# Nanobody substitutions against a bacterial DUF4440 domain-containing protein

Target, a bacterial DUF4440 domain-containing protein: MKVKVLSIKPLTEDVAIVLTASGAGKDATIRYEKLQTLMMIRRSDRWTCAAFQNTDMSPRAKSLYNSSQ

Starting nanobody, numbered sequentially: QVQLVESGGGLVQAGGSLRLSCAASRRILFLYSMAWFRQAPGKEREFVAKIRWSGGSTTYGDSVKGRFTISRDKGKNTVYLQMDSLKPEDTAVYYCAAEIILDTGSFTFTAKYWGQGTQVTVSS

Backbone model:
Amino acid sequence: MKVKVLSIKPLTEDVAIVLTASGAGKDATIRYEKLQTLMMIRRSDRWTCAAFQNTDMSPRAKSLYNSSQ
Amino acid sequence: QVQLVESGGGLVQAGGSLRLSCAASRRILFLYSMAWFRQAPGKEREFVAKIRWSGGSTTYGDSVKGRFTISRDKGKNTVYLQMDSLKPEDTAVYYCAAEIILDTGSFTFTAKYWGQGTQVTVSS
Repeated sequence: MKVKVLSIKPLTEDVAIVLTASGAGKDATIRYEKLQTLMMIRRSDRWTCAAFQNTDMSPRAKSLYNSSQ
Repeated sequence: QVQLVESGGGLVQAGGSLRLSCAASRRILFLYSMAWFRQAPGKEREFVAKIRWSGGSTTYGDSVKGRFTISRDKGKNTVYLQMDSLKPEDTAVYYCAAEIILDTGSFTFTAKYWGQGTQVTVSS
């Protein structure tokens, strides 16, 4: 599984939203098929995941995102 | 995404010191750990030191513990490696890396970014 960090959006000094894309593939070909939203929280200078959503890309989004390969 | 540029490498005699710098192009580092790795010719890349950006906690490889010190300057988005008591065995290309690990309990998502490296040569 290959993961790409799309954005990190700090909401407060202790809370951030992270968007990622993930895909499968061997060698040089990766097809991204899922998006993740992670709510990251800081406690005692450690960042942990408080909430997580894993979502399939729509067929149109998959086609557009991966077509430039 | 995160671009890393190492500097400070060079030639030094055994017993000497060098300080490496790694400048990061991005401002959003608080979820990252920054690390130094090294690779000598014909050998595998070896972990040297790591610092967690947010809390500043550090970890060292056994071969450099007590001789090398990793640190960061948040205002300059820069990580340093102070190398003291250098030995010929420390000769290598030194790479800066930025790593993010997102563990949800069910899944772990990891991304790692590498600099281009800087040469350190320790002569006997």

All structures and binding changes here were computed from modelled interfaces, and none was measured.

## T104I

Per the model, T104I in the binder's CDR3 probably impaired recognition of the target. Threonine had rested against target C49 and F52, whereas the mutant could not be placed reliably. Isoleucine is larger and lacks the hydroxyl, and either difference may have mattered. The starting sequence remained the working design.

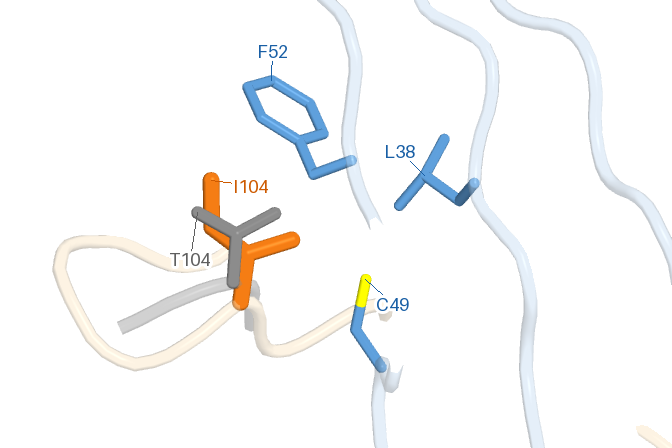
T104I beside target L38, C49 and F52, with the old side chain gray, the new one orange and target residues blue. Each close-up shows one of several predicted models, with close polar atoms joined by dashes; a bond that most other predictions lack is treated as absent in the text.

## A111Q

The A111Q mutant, altered in CDR3, was predicted to bind more strongly than the working design and replaced it. Alanine had only grazed target V3 and V5. The longer, polar glutamine hydrogen-bonded to the V3 backbone, plausibly securing the loop against that strand. Contacts also changed elsewhere: binder R52 gained target D45 and R46, while binder F109 lost target F52.

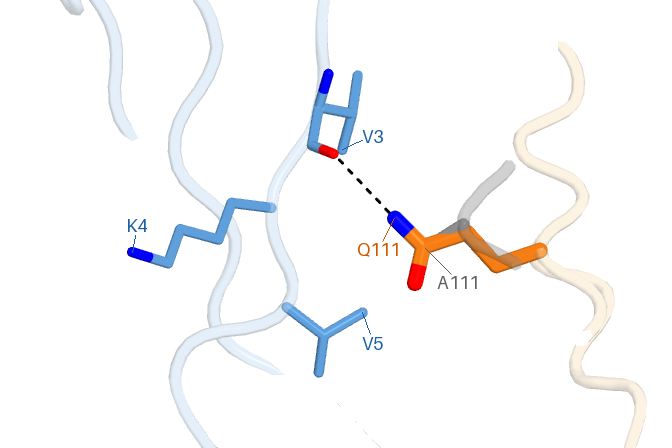
A111Q with target V3, K4 and V5.

## I101L

I101L in CDR3 left predicted binding about level and was not kept. Neither isomer made lasting contact with the target, which probably explains the tolerance. The backbone hydrogen bond from binder F30 to target W47 disappeared without evident cost.

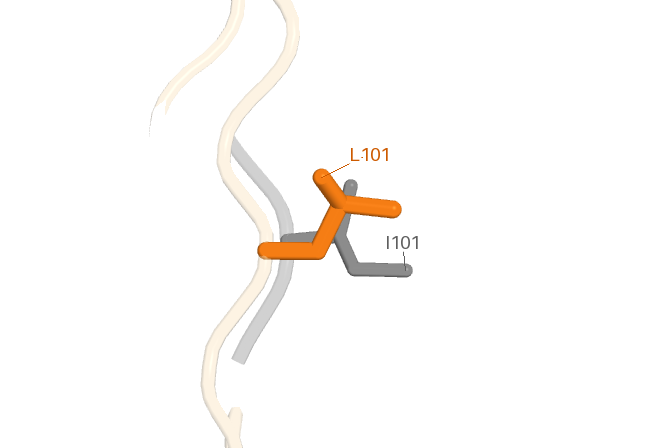
I101L, with no target residue near enough to draw.

## G55Y

Upon G55Y in CDR2, the complex was predicted to form less readily, so glycine stayed. Its backbone had hydrogen-bonded to target D45. Tyrosine lay against target R42 and D45 and bonded to the D45 backbone, but binder R52 lost target R46, and binder F30 lost its bond to W47. The loop may need glycine's flexibility more than an added ring.

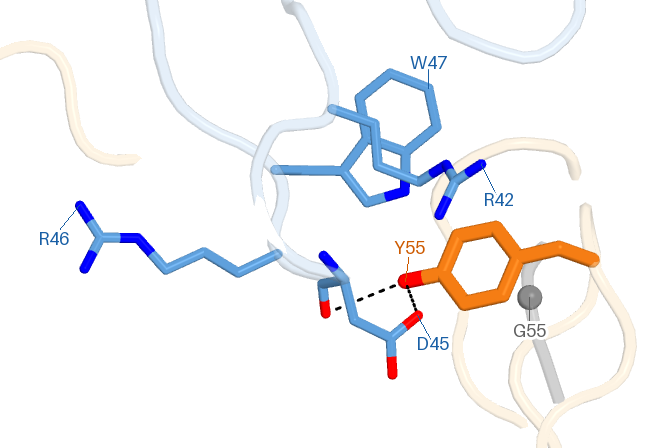
G55Y with target R42, D45, R46 and W47.

## L102W

L102W in CDR3 probably weakened recognition, according to the model, and was dropped. Leucine had sat against target L38 and M40. Tryptophan kept M40 and reached I8, V18 and W47, but the binder shifted, and its F30 came away from target A16 and W47. The large ring apparently gained its contacts at CDR1's expense.

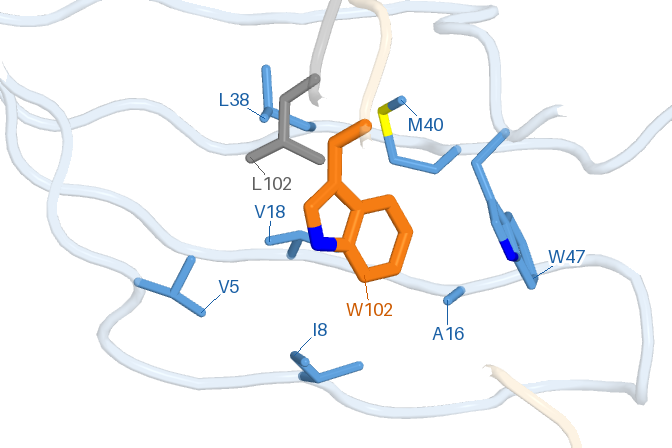
L102W with target residues including I8, V18, L38, M40 and W47.

## L31I

The L31I mutant, altered in CDR1, was a far weaker predicted binder than the working design and was discarded. Leucine had nestled among target I8, M40 and W47; with isoleucine, no dependable binding arrangement emerged. The two are equally large and similarly hydrophobic, which suggests that this patch suits branching farther from the backbone.

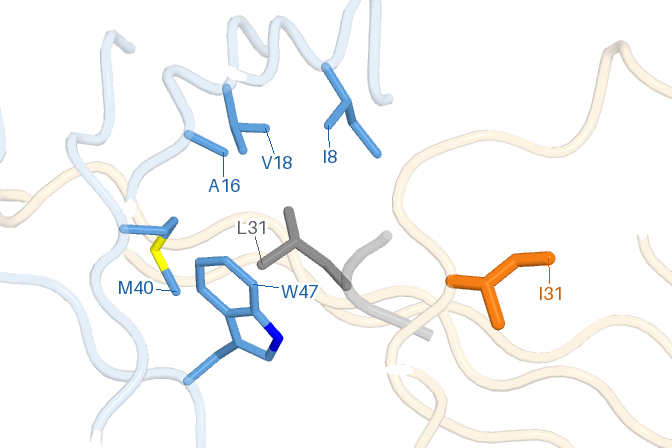
L31I laid onto the earlier design's pose, with target I8, A16, V18, M40 and W47.

## R52W

R52W in CDR2 sent predicted binding sharply down, and arginine was retained. It had lain along target D45 and R46, despite sharing the latter's positive charge. Tryptophan removed that charge pairing, yet the model could not settle on a complex. A flexible, polar side chain may fit this charged region better than a rigid ring.

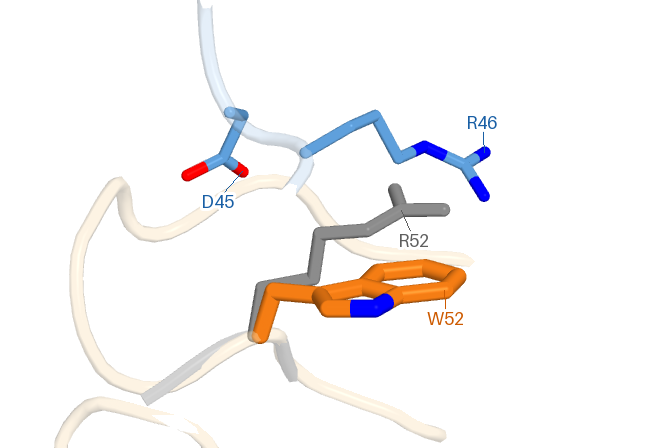
R52W with target D45 and R46.

## L102Y, F107W and Q111I

With L102Y, F107W and Q111I together in CDR3, the complex was expected to form less readily, and none was kept. Y102 added target V18 to leucine's L38 and M40, and W107 added target M1 and Q36 to phenylalanine's F52. I111 touched target V5 but could not make glutamine's hydrogen bond to V3. The binder shifted, and its F30 left target P10 and E13. Extra bulk or the missing bond could have been responsible.

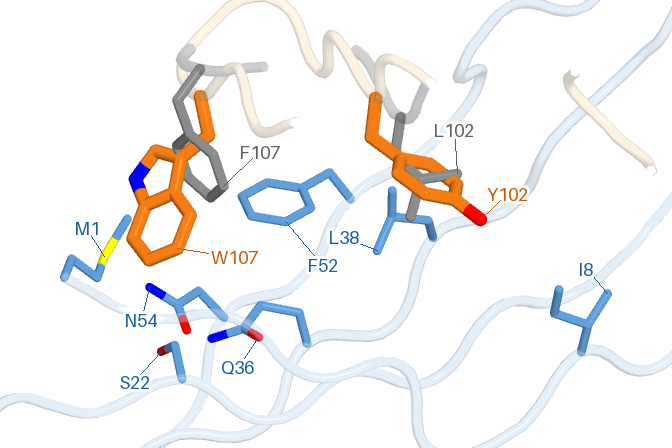
L102Y and F107W with target residues including M1, Q36, L38 and F52.

## L102F

The model indicated that L102F probably impaired recognition, so leucine stayed. Like tryptophan, phenylalanine gave up target L38, kept M40 and reached I8, V18 and W47. Again the binder moved, and its F30 lost target A16 and W47. All the aromatic replacements at 102 accompanied a shift, suggesting that rings crowd this site.

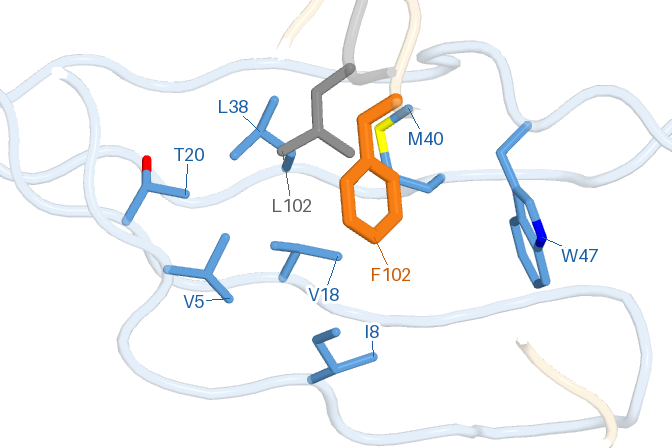
L102F with target residues including I8, V18, L38, M40 and W47.

## L31V, D103I and F109W

The mutant combining L31V in CDR1 with D103I and F109W in CDR3 was a weaker predicted binder than the working design and was set aside. V31 held none of leucine's contacts with target I8, M40 and W47. I103, like aspartate, hardly reached the target, while W109 added target V5 to phenylalanine's V3. The binder shifted, and its F30 lost target P10, E13 and A16. The earlier L31I result made valine a suspect, though its effect was not isolated.

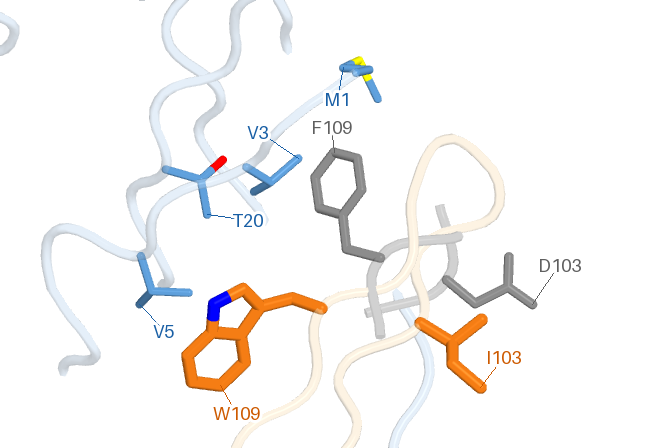
F109W and D103I with target M1, V3, V5 and T20.

## I28V

I28V in CDR1 left computed binding essentially flat and was not adopted. Isoleucine had contacted target I8 and P10, whereas the shorter valine only brushed I8. Binder F30 also lost its backbone bond to target W47. Position 28 therefore seemed to contribute modestly.

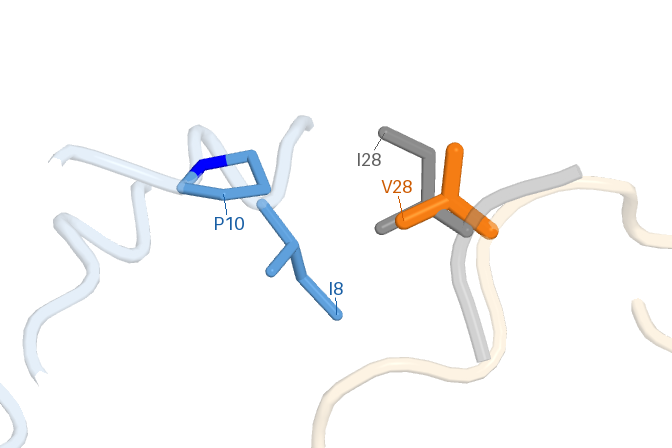
I28V with target I8 and P10.

## F30M

Upon F30M in CDR1, the complex was predicted to form more readily, and this mutant became the working design. Methionine preserved phenylalanine's contacts with target P10, E13, A16 and W47, including the backbone bond to W47. Binder L31 gained target V18, while binder S54 lost a hydrogen bond to W47. The contacts did not clearly explain the gain, though a flexible chain may fit here more comfortably than a ring.

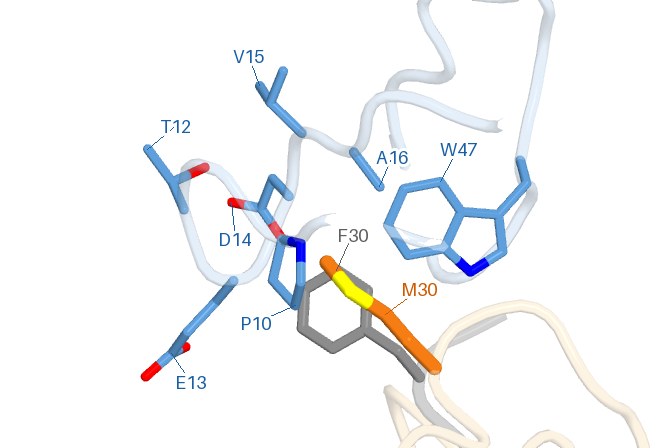
F30M with target residues including P10, E13, A16 and W47.

## Y32E, G56R and D103Y

Per the model, Y32E in CDR1, G56R in CDR2 and D103Y in CDR3 together probably impaired recognition severely, and all were dropped. The original residues had only skimmed the target: Y32 at V5 and I8, G56 at D45, and D103 at C49. The mutant had no reliable placement, leaving the cause unresolved. Changes in charge or loop shape may matter even where direct contact is light.

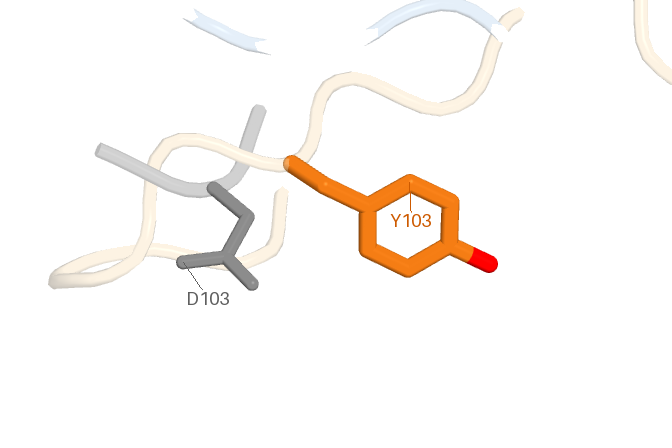
D103Y, with no target residue near enough to draw.

## I100M, F107M and F109V

The CDR3 mutant carrying I100M, F107M and F109V was a stronger predicted binder and became the working design. Position 100 moved from target V5 to I8. Position 107 kept target F52 and exchanged M1 for V3 and Q36, while 109 kept target V3 and added T20. Binder L102 also gained target V18. Slimmer side chains at 107 and 109 may have let the loop settle against the strands, but no substitution could be credited alone.

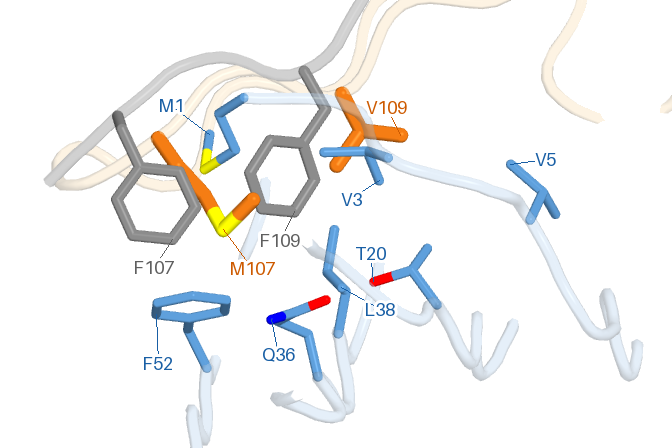
F109V and F107M with target residues including V3, T20, Q36 and F52.

## M30L, G56K and T104I

M30L in CDR1, G56K in CDR2 and T104I in CDR3 drove predicted binding far down and were not kept. The binder shifted, and L30 lost methionine's contacts with target P10, E13, A16 and W47, making a backbone bond to R42 instead. K56 lacked glycine's backbone bond to target D45. I104 retained target L38 but lost C49 and F52. A new salt bridge from binder R52 to target D45 evidently did not compensate. Only T104I had been unfavorable alone, so the others' share was uncertain.

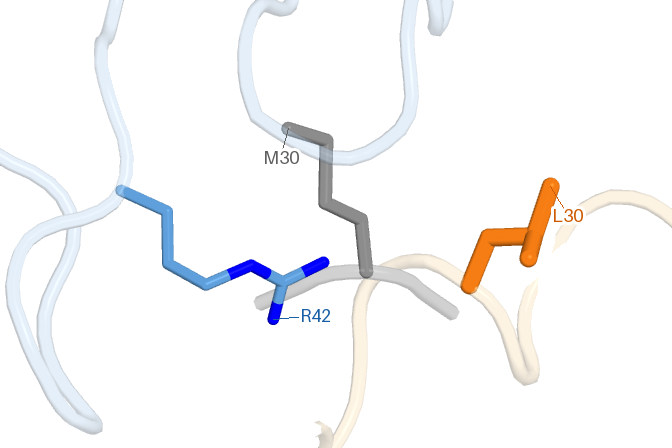
M30L near target R42, with the old binder laid onto the new pose.

## L31F, M100V and V109Q

With L31F in CDR1 and M100V and V109Q in CDR3, the complex was expected to form far less readily, and the working design stood. L31 had contacted target I8, A16, M40 and W47, M100 had touched I8, and V109 had met V3 and T20. No trustworthy arrangement was found for the mutant. Crowding at 31, shorter reach at 100 or polarity at 109 could each have contributed.

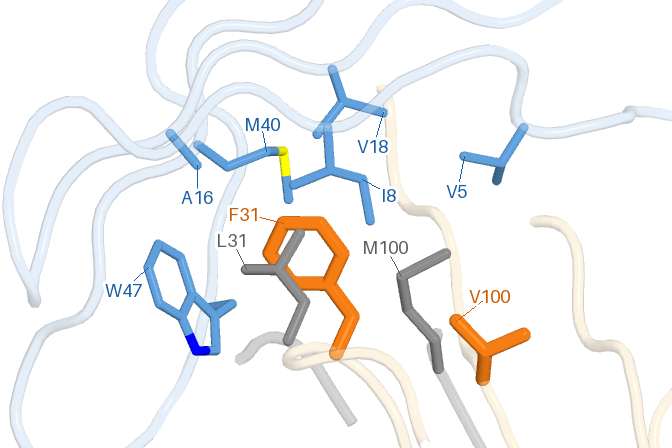
L31F and M100V with target residues including I8, A16, M40 and W47.

## The final design

The best design carried F30M, I100M, F107M, F109V and A111Q. It was predicted to bind far better than the starting nanobody, with moderate confidence in its interface.

Final sequence: QVQLVESGGGLVQAGGSLRLSCAASRRILMLYSMAWFRQAPGKEREFVAKIRWSGGSTTYGDSVKGRFTISRDKGKNTVYLQMDSLKPEDTAVYYCAAEMILDTGSMTVTQKYWGQGTQVTVSS

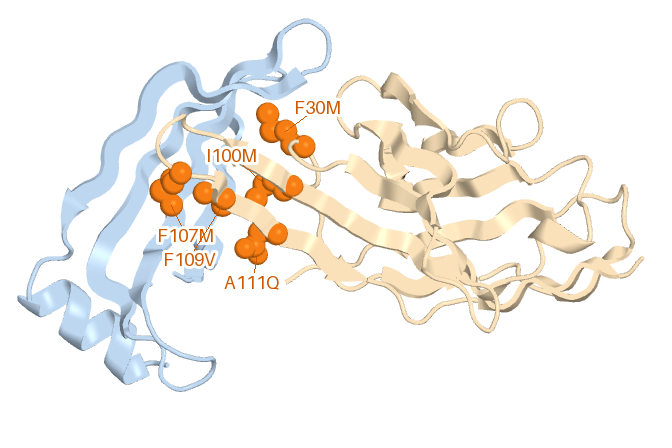
The final complex, with the target pale blue, the binder pale orange and side chains differing from the start as orange spheres.

## What this target wants from a binder

The predictions favored mostly aliphatic side chains against the target's hydrophobic strands. In CDR1, they preferred methionine at 30, against target P10, E13, A16 and W47, and leucine at 31, against I8, A16, M40 and W47. Every mutant that replaced binder L31 fared worse.

In CDR3, they favored leucine at 102, against target V18, L38 and M40, and threonine at 104, against L38, C49 and F52. Binder M100, M107 and V109 were favored as a set, covering target I8, V3, T20, Q36 and F52. Glutamine beat alanine at 111, although in the final model it rested against target V5 without its earlier hydrogen bond to V3.

CDR2 met the target's charged stretch, with binder R52 along D45 and R46, and binder G55, G56 and S57 hydrogen-bonding to D45. The predictions favored keeping that arginine and the small residues.

Conservative changes at binder positions 28 and 101 were tolerated. The predictions argued against aromatic rings at 52, 55 and 102 and against isoleucine at 31 and 104; larger side chains that reached more of the target often did so while disturbing CDR1.